# Single replacements in a minibinder against a DUF1795 protein

The target is a DUF1795 domain-containing protein from a bacterium of the FCB group, and the sequence used here may be just one domain of it. The site combines aromatic and basic side chains on strands and a helix with several loops, some rich in glycine.

Target sequence: MCKWRVWCLIPLLLVGCSQNYSDKKVDQALAEKKLTPAPRAPQQQLPAGHPQVGEGGRHSLKGVSAILPEGWQQSPPSSSMRVAEYLLPGEAYKAADAGLAVFYFGRNQGGGLEANIERWYGQFSQPDGGSTKERSSRSEREVNGMPVTLVDIKGTFNSGGMGGGQGAQEGYRMLGGIVQSPAGSFFFKLTGPEATVEGWAASFDQYLDSIQPE

Starting binder: SKEEDDKLFEKVEKLIGKGVDGNNEALNALANYFEEKKKEGNPKEFIKRALKFLEKMEKVLEERLKTADDIEKEDIEYLLIEVEYRKKRMKKA

The predicted pose of the binder on its target:
């Protein structure tokens, strides 16, 4: 029954990748939170055992759960094929709102990760015509025993290839997360104006870090 | 048997692209059935029929793309990647 989950426990690649990249500031912020002076001993407060009452609560994504960060607004999904959608307000950053969409397509064995990342790169273009992939960053880490891949993409956003003035959105940023859980891969796509996404980037990391298998 | 395979394919055809719950049920049923066929020791006949069926489903989904709005187009693109991955797994078995 449980023996077939062993390759979910091979996070070596993720550990190595998470140490090397531009995400050291994020890692230091995470470490700062973990280094609260309370424990001279190891942390007694594991994330799984301590859902924060009043912090939006832990909610189900139909195979994993996560804690909704403060200030995120839950939206009805714009499509019946999406697990969840959230609006992350842009008003404080004098920009349009950002949107987070959550996708899940049943149990697979880690398939589709690279193909979806390539598709995400293909949704952006660069003002000078350069390579989106070469200008993007990518990192890996482990959250509650699950591999997490994060990509960070900036540029002109062209959803669905709509082109033209109303379809192209300059100065956009996407934070794309892929969580490989025992229930299958979950895809998190946070997209919006660069200022708005920057303003919410830390809470997006906190959201991903809160994810637990159900 | 061919009859059991066809019941699976009919279920997947009715559910795929219809929503999160439908996609989950369809794709999980396909995966579970394929694992059972491998455990029975001779999945070749199932694999041949399944690949043909999945190519049919890809064409149906690609046809939907032609009239899809931006939201539905993105959703279908994720689903097409899932279908392609499952075809690859069957070809390697």

The 93-residue binder meets the site through helices 2 and 4. All structures and binding effects here are computed, so treat them as plausible estimates rather than measurements. Each trial makes one replacement in the best design so far, initially the starting binder.

## Trial 1: Y78→L

Y78→L, in helix 4, is predicted to weaken binding greatly. The tyrosine lies against target F103, F105, N116, R119, W120 and F187, hydrogen bonding to R119 and W120. Leucine reaches only F103 and F105, so it probably leaves this aromatic pocket underfilled.

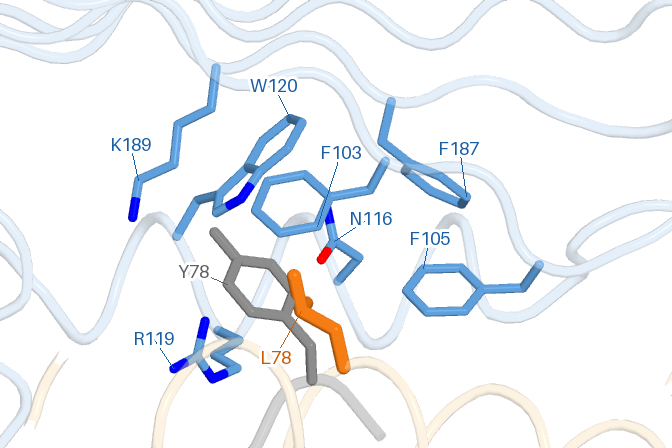
Y78→L near target F103, F105 and W120, with the old side chain gray, the new one orange and target residues blue. Dashes in these pictures mark polar contacts in a single prediction; the text follows the consensus of the predictions, so the two can differ.

## Trial 2: E82→R

Predicted affinity falls with E82→R, also in helix 4. The glutamate rests on target F105 and hydrogen bonds to N108. Arginine keeps F105 but exchanges N108 for Q109 and G110, and the binder shifts. The new arrangement apparently does not repay what is lost.

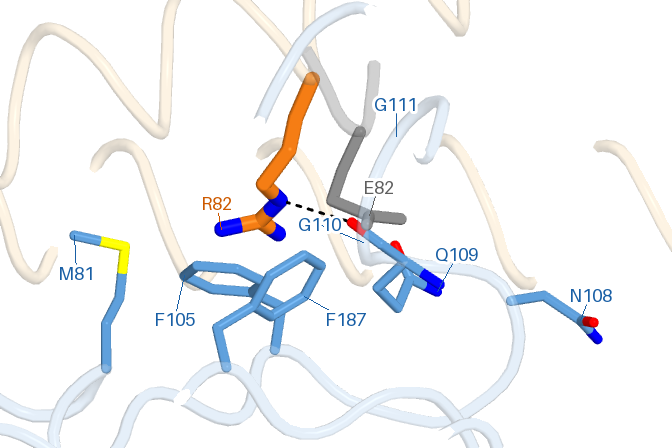
E82→R with target F105, N108, Q109 and G110.

## Trial 3: I71→Q

I71→Q makes a much poorer predicted binder. This helix 4 isoleucine sits against target S78, whereas glutamine hydrogen bonds to S78 and touches R82. The binder moves and its N24 loses a bond to the target's G106 backbone, which may outweigh the local gain.

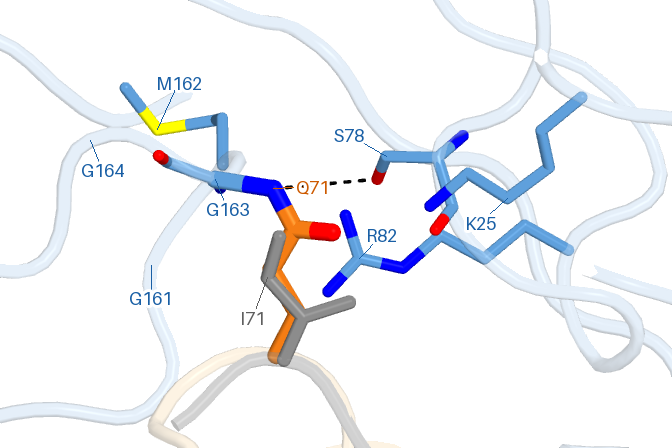
I71→Q near target S78 and R82, with the old binder laid onto the new pose.

## Trial 4: E74→K

E74→K is computed to be strongly unfavorable. From helix 4, the glutamate forms salt bridges with target R82, R119 and K189. The lysine variant cannot be placed reliably, so its contacts are unknown, but repulsion from this positive cluster is a likely cause.

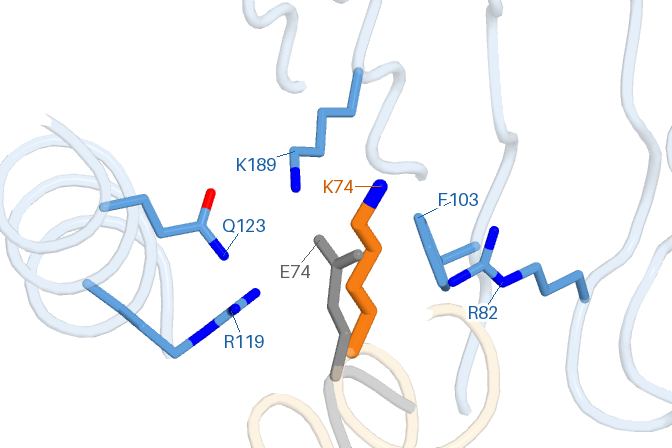
E74→K near target R82, R119 and K189, with the variant laid onto the earlier design's pose.

## Trial 5: E82→K

With E82→K, predicted affinity drops sharply. Lysine gives up the bond to target N108, bonds to the F105 backbone and touches Q109 and G110. As with arginine, the binder shifts and its V20 leaves target S80, M81 and R82, so the cost may extend beyond position 82.

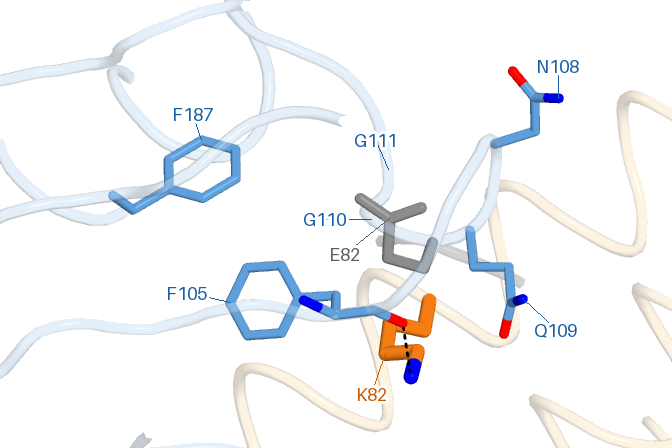
E82→K with target F105, N108, Q109 and G110.

## Trial 6: E82→T

E82→T is expected to hurt considerably. Threonine still touches target F105 but seems too short to bond to N108. Every replacement here so far loses that bond, suggesting that it matters in this pose.

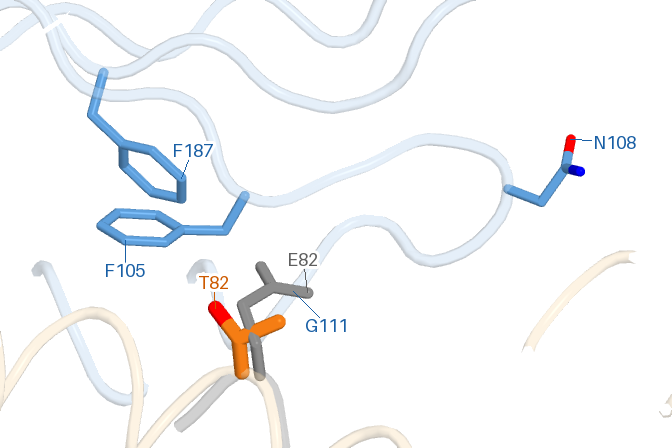
E82→T beside target F105 and N108.

## Trial 7: Y78→H

Y78→H is a far poorer predicted binder. Histidine hydrogen bonds to target R119 and K189 and retains F103 and F105, but loses N116, W120 and F187. Polar bonds seem a poor substitute for a larger, more hydrophobic ring.

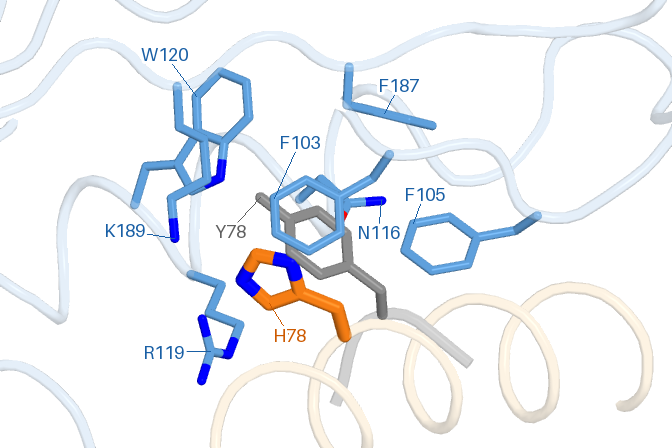
Y78→H among target F103, F105, R119 and K189.

## Trial 8: N32→Q

N32→Q, in helix 2, leaves predicted binding about the same. The asparagine hydrogen bonds to target R107, while glutamine finds no lasting partner. That bond probably contributes little.

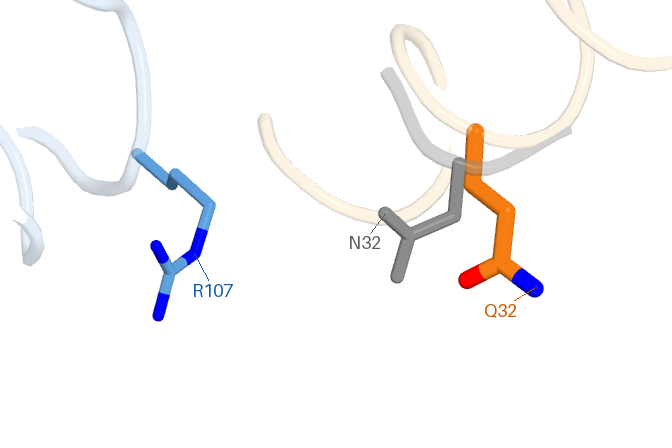
N32→Q beside target R107.

## Trial 9: V20→I

V20→I, in helix 2, is predicted to weaken binding. Both residues bond through their backbone to target S80 and touch M81 and V83. The larger isoleucine trades target R82 for K62 and Y104, which does not clearly explain the decline.

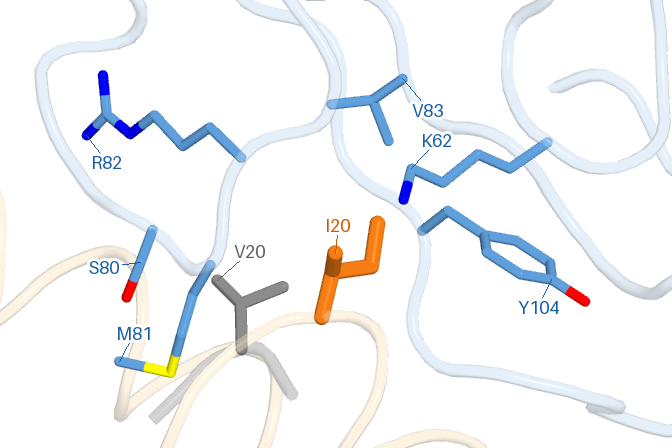
V20→I with target K62, M81, R82, V83 and Y104.

## Trial 10: Y78→F

Y78→F is predicted to strengthen binding greatly, and the variant becomes the best design so far. Phenylalanine keeps the tyrosine's packing partners but lacks the hydroxyl and its bonds to target R119 and W120. Burying that polar group may have cost more than its bonds returned. The pose also changes, with binder D21 taking over from V20 at target S80.

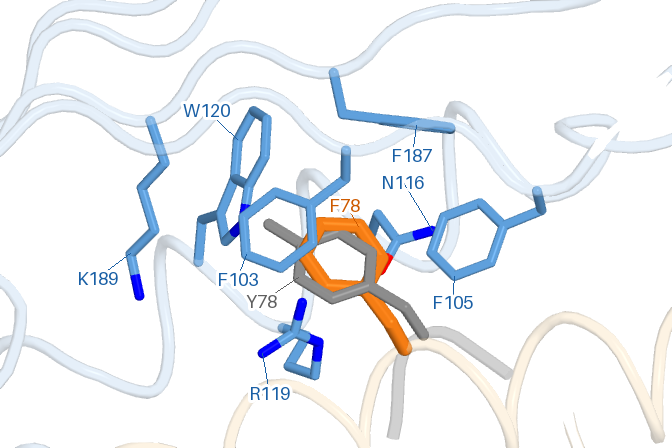
Y78→F among target F103, F105, R119, W120 and F187.

## Trial 11: D21→Q

Predicted affinity hardly changes with D21→Q. The helix 2 aspartate touches target S79 and hydrogen bonds to the side chain and backbone of S80, while glutamine merely rests on S80. Small gains elsewhere, including binder I71 against target S78, may compensate.

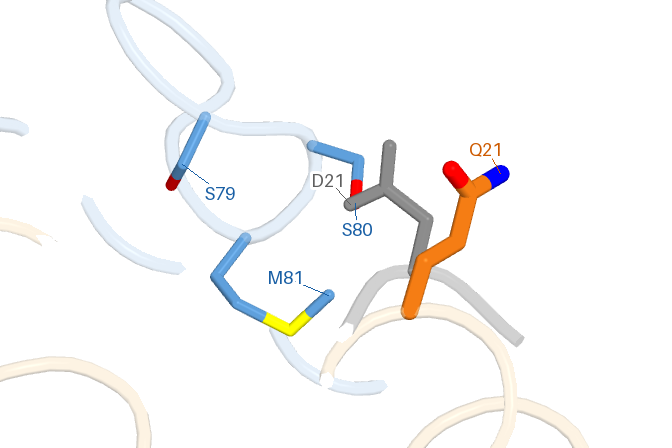
D21→Q beside target S79 and S80.

## Trial 12: V20→I

V20→I, now alongside F78, is computed to be roughly neutral. In this pose either side chain only grazes target M81. The extra bulk probably matters less than in trial 9 because the position has drawn away from the target.

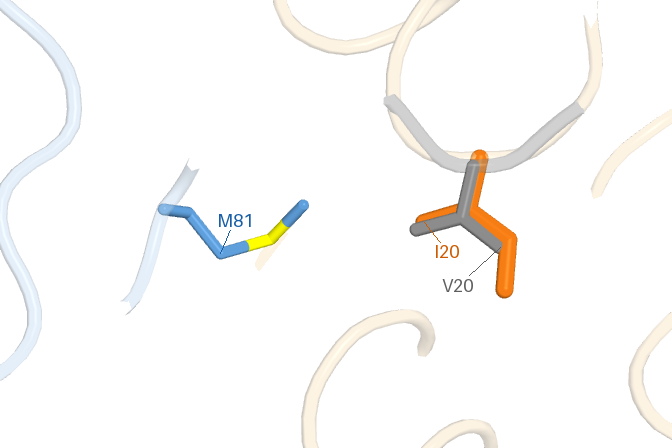
V20→I near target M81.

## Trial 13: R86→Y

R86→Y, in helix 4, is expected to hurt. Arginine hydrogen bonds to target Q109 and the N108 backbone, whereas tyrosine just brushes Q109. The binder also shifts and its D21 loses target S80, so the lost arginine bonds may be only part of the cost.

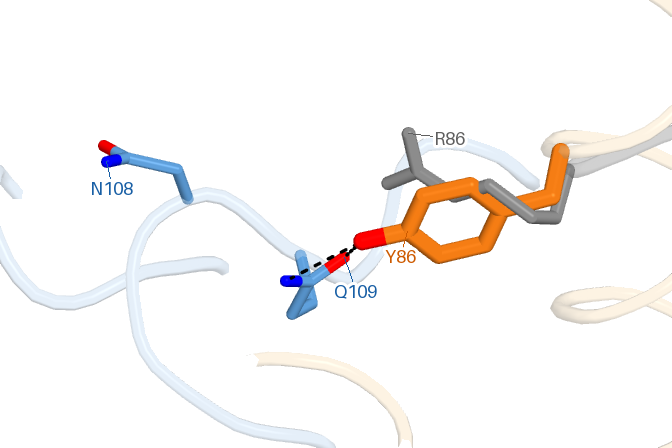
R86→Y beside target N108 and Q109.

## Trial 14: P43→I

P43→I gives a better predicted binder and joins F78 in the best design so far. Neither side chain at this helix 3 position makes steady contact with the target. Elsewhere, binder E82 and Y85 gain contacts with target Q109, while F78 loses W120. The effect is presumably indirect, perhaps because removing proline changes how the helices settle.

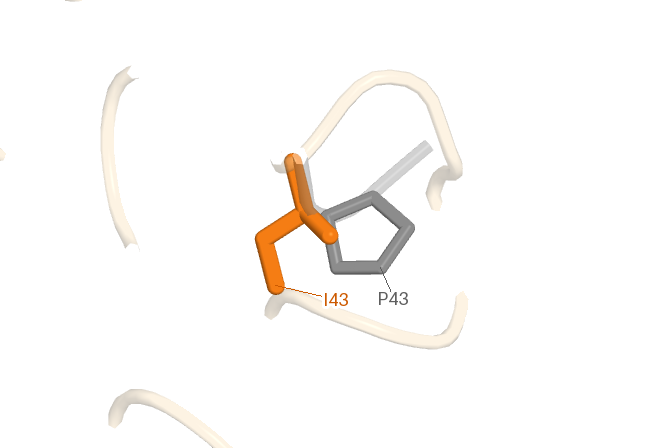
P43→I, with no target residue close enough to be drawn.

## Trial 15: E82→K

This time E82→K has little effect on predicted binding. The glutamate now bonds to target Q109 and G110 rather than N108. Lysine bonds to Q109 and G111 instead, keeps F105 and reaches F187. The contrast with trial 5 suggests that pose and available loop partners matter more here than charge alone.

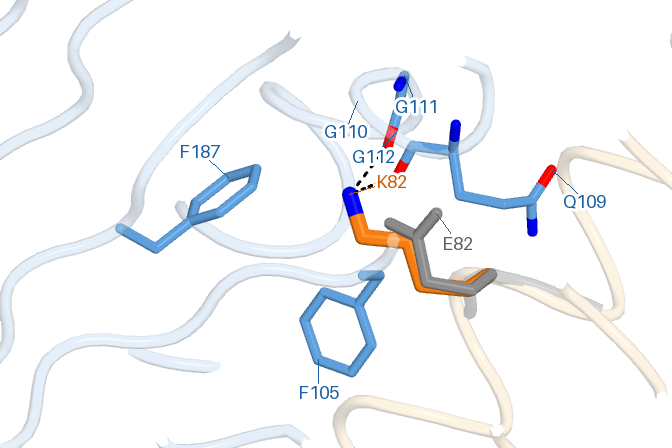
E82→K with target F105, Q109, G111 and F187.

## Trial 16: R86→L

R86→L is computed to make little difference. Leucine scarcely reaches target Q109 and loses the arginine's hydrogen bonds, but binder R89 now bonds to Q109 and the N108 backbone. This handover, not seen with tyrosine, may explain the tolerance.

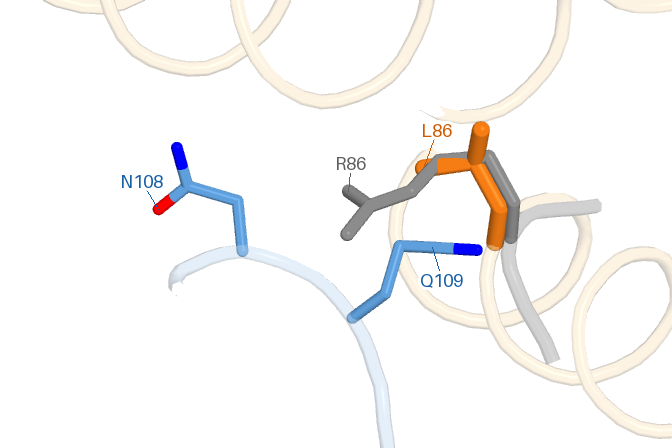
R86→L beside target N108 and Q109.

## Trial 17: D75→F

Predicted affinity falls steeply with D75→F. The helix 4 aspartate hydrogen bonds to target S79 and forms a salt bridge with R82. Phenylalanine keeps M81 and adds F105, but the binder shifts. Hydrophobic contact apparently cannot replace the polar pairing.

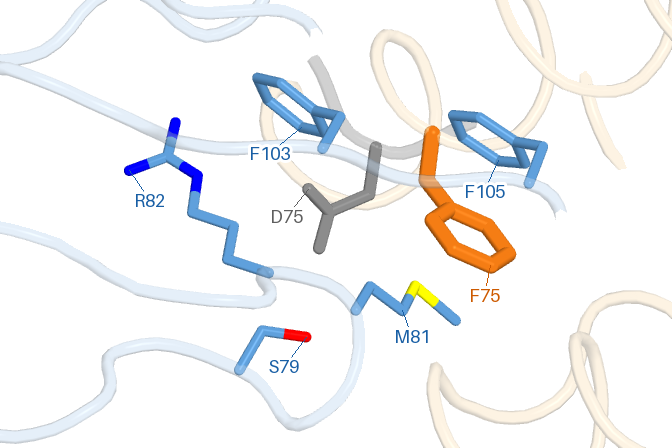
D75→F with target S79, M81, R82 and F105.

## Trial 18: F78→D

F78→D is predicted to weaken binding severely. Aspartate forms salt bridges with target R119 and K189 but abandons F103, F105, N116 and F187, and the pose changes. Even with complementary charges nearby, filling the pocket appears to matter more.

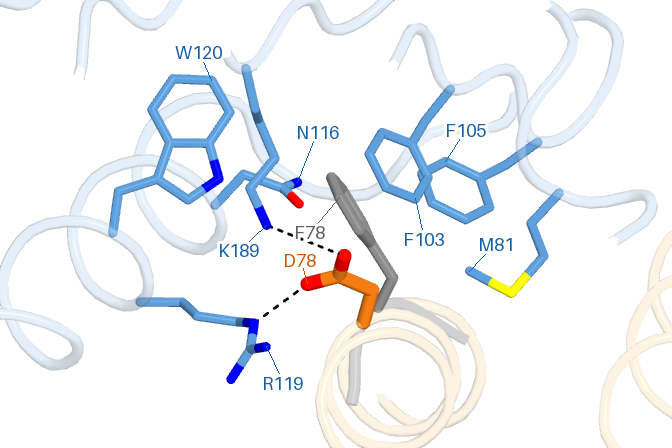
F78→D among target F103, F105, R119 and K189.

## The final design

The best design overall carries Y78→F and P43→I. It is a far better predicted binder than the start, and its interface is modelled with confidence.

Final binder: SKEEDDKLFEKVEKLIGKGVDGNNEALNALANYFEEKKKEGNIKEFIKRALKFLEKMEKVLEERLKTADDIEKEDIEFLLIEVEYRKKRMKKA

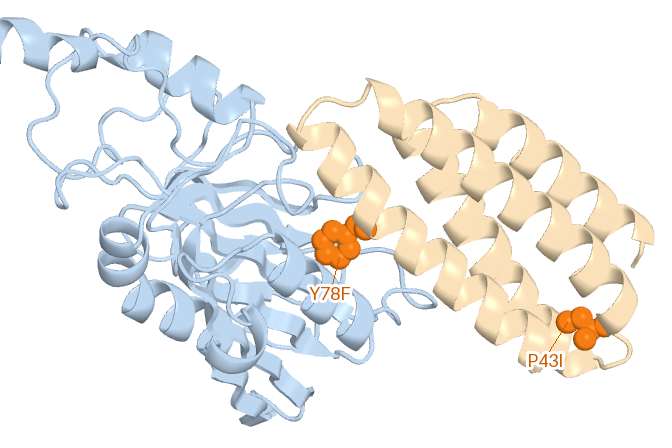
The final complex, with the target pale blue, the binder pale orange and side chains that differ from the start as orange spheres.

## What this target wants

The predictions favor an interface built around helix 4, with a large nonpolar ring at binder position 78 against target F103, F105 and F187. Phenylalanine does best, ahead of tyrosine, while leucine, histidine and aspartate fare badly. Beside it they favor acids, with binder E74 facing target R119 and K189 and binder D75 facing target R82. Avoid lysine at 74, phenylalanine at 75 and glutamine in place of I71.

Binder positions 82 and 86 appear to benefit from long polar side chains reaching the target loop around Q109. Glutamate and arginine, respectively, are the safer predicted choices, since tolerance there varies with context. Binder positions 21 and 32 accept glutamine, and position 20 accepts isoleucine once it lies at the margin. Away from the interface, the predictions prefer isoleucine to proline at binder position 43.